Interviewer: A helical glutamate lies at the heart of this site on a Pseudoxanthomonas Hpt domain-containing protein. The target sequence is: MKMGREQTPPYPVLAALLGGDGRKMRSILRVFHLSVSKDIEAIEQAAARGQWFVVLRLAHRISIGCRQIGEERMAEELISDVVSAIECARTGAGSFARQFRGARHGLIQVLNLAEAYAAADELDSVA

The starting antibody Fv is: VH: EVQLVQSGAEVKKPGASVKVSCKASGFTVPDYKMHWVRQRPGQGLEWIGWIYPARSSTMFDPKFQGKARITVDASISTAYLELSRLRSDDTAVYYCSRTQFLYWGQGTLVTVSS VL: AVVMTQTPLSLPVTLGQPASISCKSSQSDPSRKGKSLINWFQQRPGQSPKRLIYLASNRSSGVPDRFSGSGSGTDFTLKISRVEAEDLGVYYCWQIFYITYTFGQGTKLEIK

Folding the sequences together gives this model.
Amino acid sequence: MKMGREQTPPYPVLAALLGGDGRKMRSILRVFHLSVSKDIEAIEQAAARGQWFVVLRLAHRISIGCRQIGEERMAEELISDVVSAIECARTGAGSFARQFRGARHGLIQVLNLAEAYAAADELDSVA
Amino acid sequence: EVQLVQSGAEVKKPGASVKVSCKASGFTVPDYKMHWVRQRPGQGLEWIGWIYPARSSTMFDPKFQGKARITVDASISTAYLELSRLRSDDTAVYYCSRTQFLYWGQGTLVTVSS
Amino acid sequence: AVVMTQTPLSLPVTLGQPASISCKSSQSDPSRKGKSLINWFQQRPGQSPKRLIYLASNRSSGVPDRFSGSGSGTDFTLKISRVEAEDLGVYYCWQIFYITYTFGQGTKLEIK
């Protein structure tokens, strides 16, 4: 019989890929956080220069990372939102930055969760 | 082991500036957000801002925008908080902390008085 | 701006009895997996804060199981099932909202 309340493990997709190795999961999530943070800024810089192929390439890279950690919905929404934001910018219907704001917010939410999990055992591993 | 060691107490006059240091060890400083938090006498914690050195980016609580500046010298693993145009209500203990506030410096008392 | 409101601000307790602390945020910003990014600190007198709970309900390692966190949306609770003398201090909730951080005012836990 189980005792007390259970905590649902975060990132079940990543855990299945890594056999539940918490240290590897946290390391991968830290790398994911660093990489995606960099790519978000790179997207905004490339968009400011009208480099739409670069924007799509960066968005695709982020979406792959999101799927690997189990953020499937964010991966799909990111590609859709970036394509729409490019179209708005190219047709003059709006700015890329304004149209991308929702996706940027969603990515930041994904990053905040990854950061919280990746940090969870640092104090816990000190003997 | 992760450690954050801060510079010593400061006494300043209104209108002056102060720069508090936070020397880090046990981790690769550019890979982590470094926070500054203050605690005024008898009051709670107030987040000032963070720096993410690998991204060369900062963010501040609006009330500190333009008053606080946060920098890192990665070559000596040291973060800095600089506060300008000090007033008496800036008297507080100033803490540095790392990502998710898991590790804290010992605090630096900054006293602003005439 | 996000405001975190804790109640009560002062909580006198009898050792061995339960304690409950409320934290309410003016806005919600949950993770995409429905997890709330609410954390709870304990700050003992003269010490730096120590994290007790992360992601609303996860205990940090080494934190006794008499501490529990719960809640969702904008309403969160820290409970201590049986208060011990070492639990004296101030308890803070804090939240990441987008890219900024907000602390509650703190709740001082004191023994009657």

How do they meet?

Designer: That glutamate, E115, meets H:K33, H:T99 and H:Q100. H: and L: mark the heavy and light chains, unprefixed residues are the target's, and numbering is sequential along each chain. The structures are models, and every binding effect is computed from them, not measured. Each mutant is compared with the parent sequence, the best so far, which changes only when outranked.

Interviewer: What do H:D31G and L:I96F do together?

Designer: Predicted affinity falls. In the parent, H:D31 in CDR-H1 rests on L34 and L:I96 in CDR-L3 on N112. The mutant cannot be placed reliably, and neither replacement can be singled out.

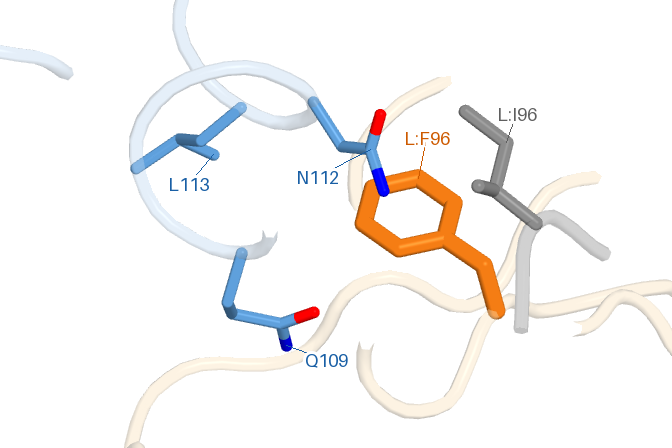
L:I96F near Q109, N112 and L113, with the old side chain gray, the new one orange and target residues blue. Throughout, dashed lines are the polar contacts of just the one model drawn; some don't hold up in repeat predictions, and the text doesn't count them.

Interviewer: And L:S31I, L:K33T and L:S61H?

Designer: The ranking hardly moves, though the pose shifts. In CDR-L1, L:I31 trades L113 for a backbone hydrogen bond with R73, while L:T33 keeps L113 but leaves Y11, G70 and E71. In CDR-L2, L:H61 loses serine's backbone bond to D124.

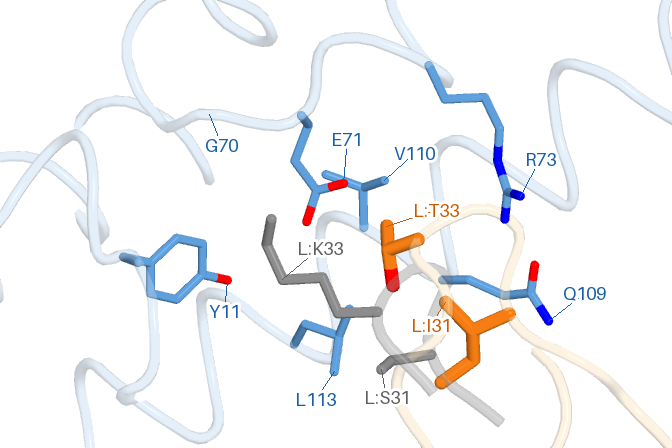
L:K33T and L:S31I near E71, R73 and L113.

Interviewer: What about H:L102I, L:S57H and L:Y101L?

Designer: That mutant ranks far lower. Originally H:L102 in CDR-H3 leans on A119, L:S57 hydrogen-bonds to Q7 and L:Y101 grazes E115. Without a trustworthy new pose, the cause is unclear.

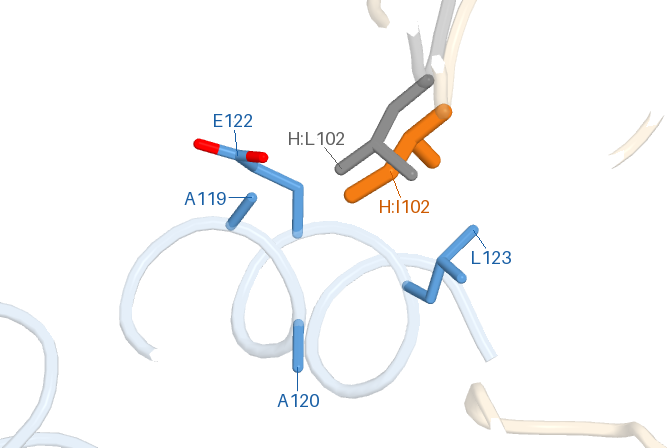
H:L102I near A119 and A120.

Interviewer: How do L:K33N and L:I99Y fare?

Designer: Predicted affinity rises, and both enter the parent sequence. L:N33 gives up lysine's wider contacts and hydrogen-bonds to E71. In CDR-L3, L:Y99 stays against I108 and adds a hydrogen bond to R104. Either new polar contact could be responsible.

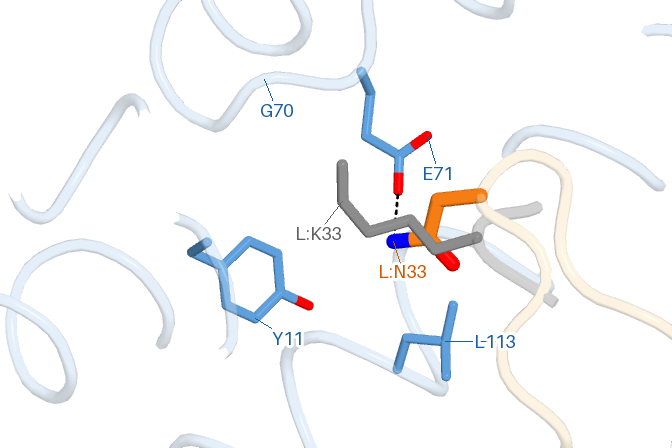
L:K33N near Y11, G70, E71 and L113.

Interviewer: What happens with H:L102F, L:L37P and L:R59Q?

Designer: The mutant ranks about level. The larger H:F102 reaches A120 as well as A119, but L:P37 lets go of Q109, N112 and L113, so gains and losses may cancel. L:Q59 remains peripheral.

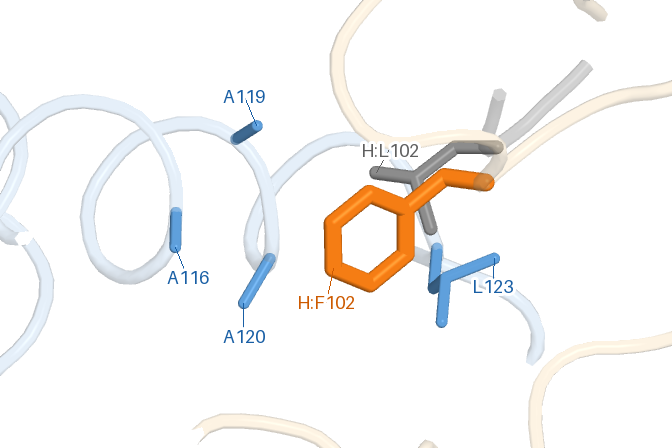
H:L102F near A116, A119 and A120.

Interviewer: And L:R32K, in CDR-L1?

Designer: Predicted affinity is essentially unchanged. Lysine loses packing against M74 but preserves the positive charge, the E77 salt bridge and the backbone bond with R73.

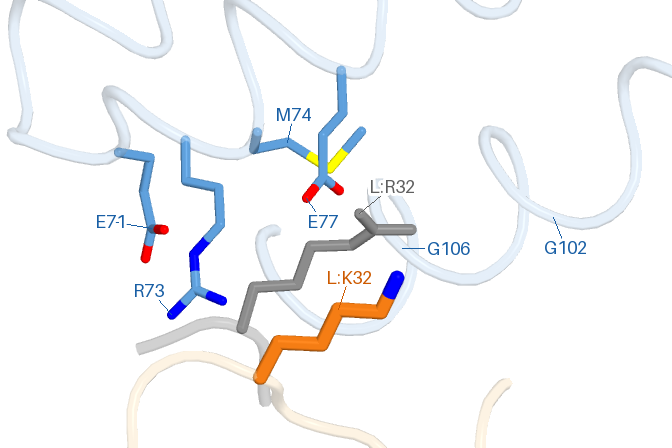
L:R32K near R73, M74 and E77.

Interviewer: What does L:Y101E do in CDR-L3?

Designer: It ranks about the same. Tyrosine only brushes E115, and glutamate finds no lasting partner. H:Q100 also loses its hold on E115, at no apparent cost.

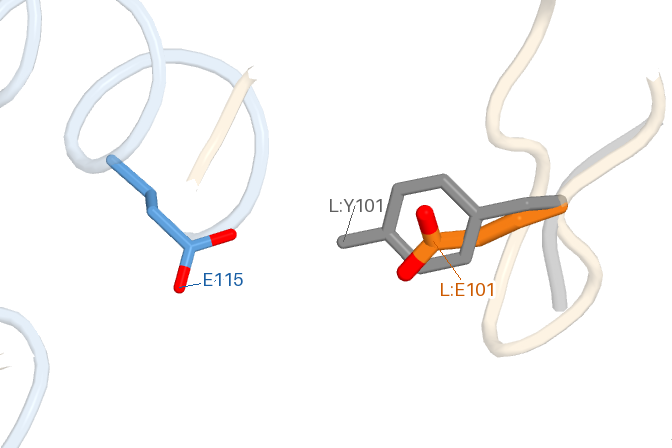
L:Y101E near E115.

Interviewer: How about H:T99A, in CDR-H3?

Designer: It is predicted to destabilize the complex. Threonine sits against E115, whereas alanine touches A119, which H:Q100 leaves. Threonine probably fills the space beside the glutamate better.

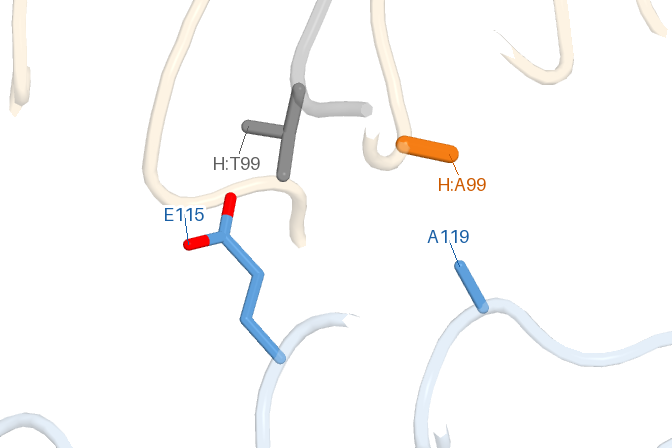
H:T99A near E115 and A119.

Interviewer: And H:R55A, in CDR-H2?

Designer: Predicted affinity rises sharply, so it is carried forward. Alanine keeps the S37 contact while giving up a salt bridge with E41. H:Y52 gains a hydrogen bond to H33 and contact with S37, and L:R32 switches from E77 to E71. Removing a long side chain may let the loop settle against the helix.

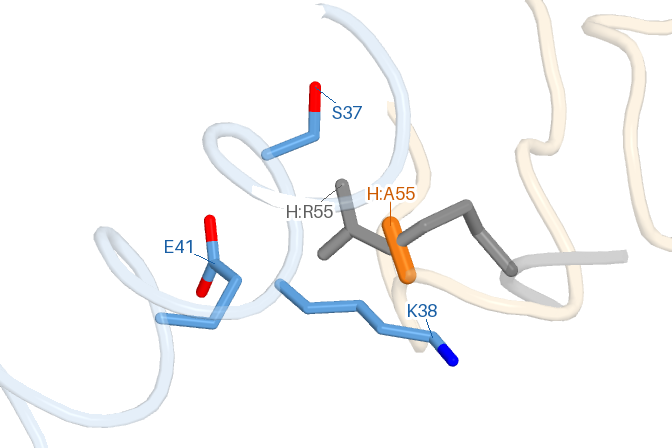
H:R55A near S37, K38 and E41.

Interviewer: What comes of H:K33W, L:L55N and L:Y98M?

Designer: Predicted affinity falls steeply. In the parent, H:K33 in CDR-H1 pairs with E115, L:L55 covers L113, A116 and Y117, and L:Y98 lies along H105, I108 and Q109. The replacements remove a charge, a hydrophobic side chain and a ring respectively, but no dependable pose shows which matters.

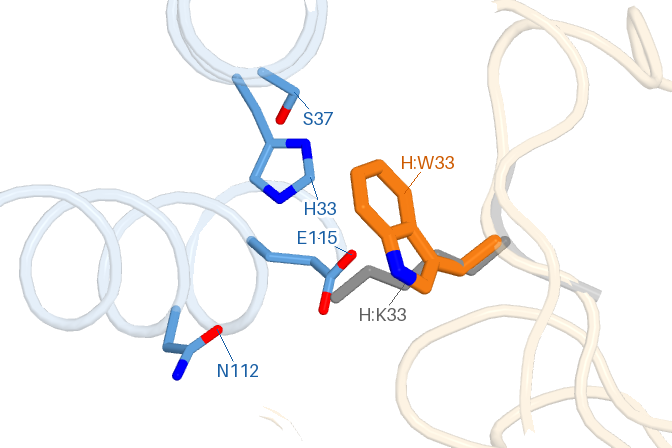
H:K33W laid onto the parent's pose, near H33, S37, N112 and E115.

Interviewer: And H:K33W with L:K35T?

Designer: This also ranks far lower. The E115 salt bridge cannot form at that position, L:K35's contact with L113 is at risk, and the pose is again uncertain. Bulky tryptophan is the shared suspect, though it never appears alone.

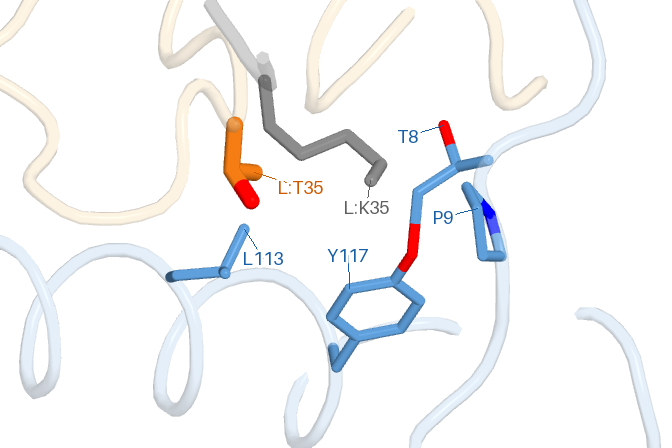
L:K35T laid onto the parent's pose, near L113 and Y117.

Interviewer: What about H:Y52F, L:R32Y and L:F97Y?

Designer: Together they are predicted to stabilize the complex, and all join the parent sequence. H:F52 loses the hydrogen bond to H33 but still covers H33, L34 and S37. L:Y32 exchanges the E71 salt bridge for a hydrogen bond, staying against Q109 and V110. L:Y97 makes no consistent contact, while H:Q100 gains a bond to the N112 backbone. The credit cannot be divided.

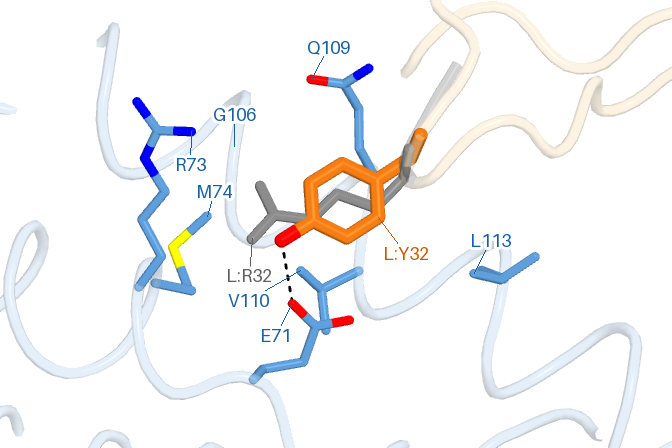
L:R32Y near E71, Q109 and V110.

Interviewer: What does H:A55G do?

Designer: It ranks lower. Glycine loses the S37 contact and only skims E41, and H:Q100's bond to N112 disappears. Alanine's methyl group probably supplies useful packing or restrains the loop.

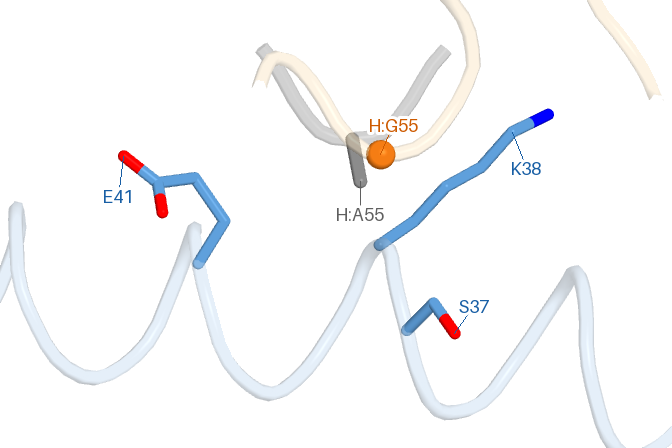
H:A55G near S37, K38 and E41.

Interviewer: How do H:Q100L, L:L37N and L:Y98H compare?

Designer: Predicted affinity holds roughly steady. H:L100 still touches E115 but lacks glutamine's hydrogen bonds, and L:N37 nearly leaves N112. L:H98 keeps the backbone bond with N112 and adds a hydrogen bond to H105, perhaps compensating.

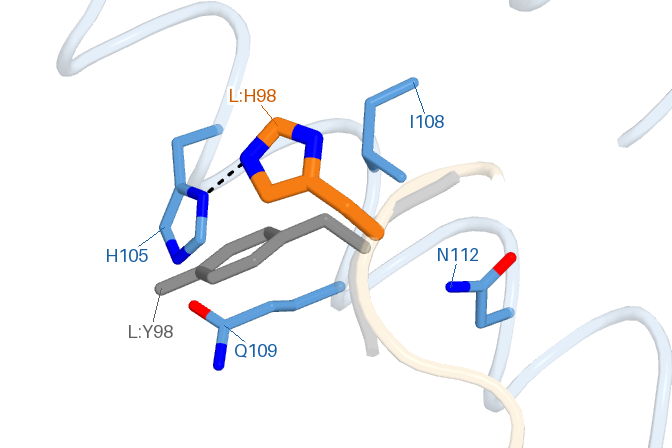
L:Y98H near H105, Q109 and N112.

Interviewer: And L:S61K with L:Y99E?

Designer: There is little change in rank. L:K61 reaches D121 and E122, where serine only grazed S125. L:E99 keeps I108 and forms a salt bridge with R104, but approaches the like-charged E41, and H:K33 loses its bridge to E115. These effects may offset one another.

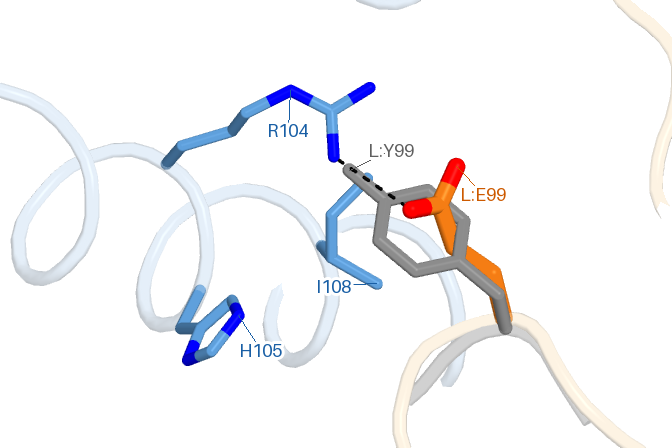
L:Y99E near R104, H105 and I108.

Interviewer: What happens with H:Y32D, H:A55N and L:Y101H?

Designer: They are predicted to destabilize the complex. H:D32 forms a salt bridge with R30 in place of tyrosine's packing and hydrogen bond, but brings negative charge near E115. H:N55 moves from S37 to K38 and E41, and L:H101 has no steady partner. The pose shifts, shedding contacts with L34, E115 and A119. Repulsion may contribute, but no replacement is isolated.

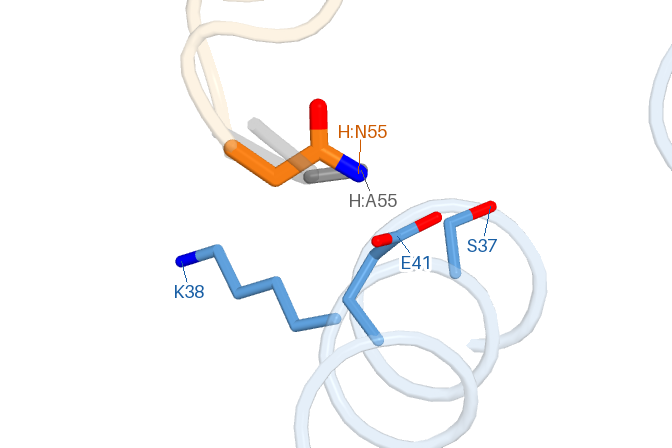
H:A55N near S37, K38 and E41.

Interviewer: Which design ranks highest overall?

Designer: The one carrying H:Y52F, H:R55A, L:R32Y, L:K33N, L:F97Y and L:I99Y. It ranks far above the start, with a confidently modelled interface. Its sequence is: VH: EVQLVQSGAEVKKPGASVKVSCKASGFTVPDYKMHWVRQRPGQGLEWIGWIFPAASSTMFDPKFQGKARITVDASISTAYLELSRLRSDDTAVYYCSRTQFLYWGQGTLVTVSS VL: AVVMTQTPLSLPVTLGQPASISCKSSQSDPSYNGKSLINWFQQRPGQSPKRLIYLASNRSSGVPDRFSGSGSGTDFTLKISRVEAEDLGVYYCWQIYYYTYTFGQGTKLEIK

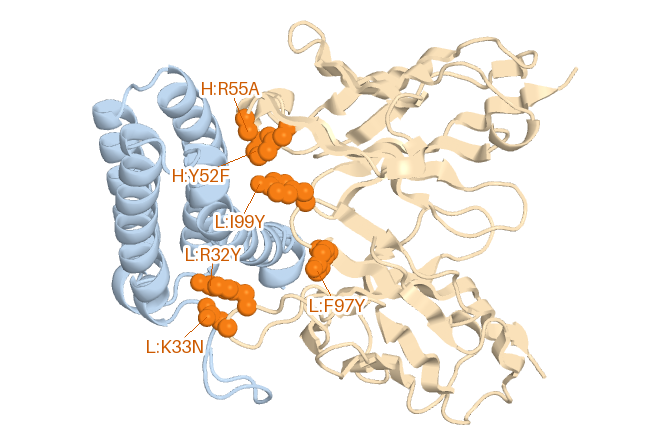
The final complex, with the target pale blue, the binder pale orange and side chains that differ from the start as orange spheres.

Interviewer: So what does this target want from a binder?

Designer: Along R30 to K38, the predictions favor close packing, with rings at H:Y32 and H:F52 and a small side chain at H:A55. That alanine is the clearest lesson, outranking both arginine and glycine as single replacements.

Around E115, they favor H:T99 over alanine, alongside the positive H:K33 and polar H:Q100, although those two can lose their bonds in mutants that rank level. Hydrophobic L:L37, L:L55, L:I96 and H:L102 cover the helix from N112 to A119. Toward E71, R104 and H105, the favored design uses neutral side chains that pack or hydrogen-bond: L:Y32, L:N33, L:Y98 and L:Y99.

Combined mutants suggest avoiding H:K33W and, less firmly, an added acid near E115. A salt bridge alone is a poor reason to choose a residue here, since the largest predicted gain comes with giving one up.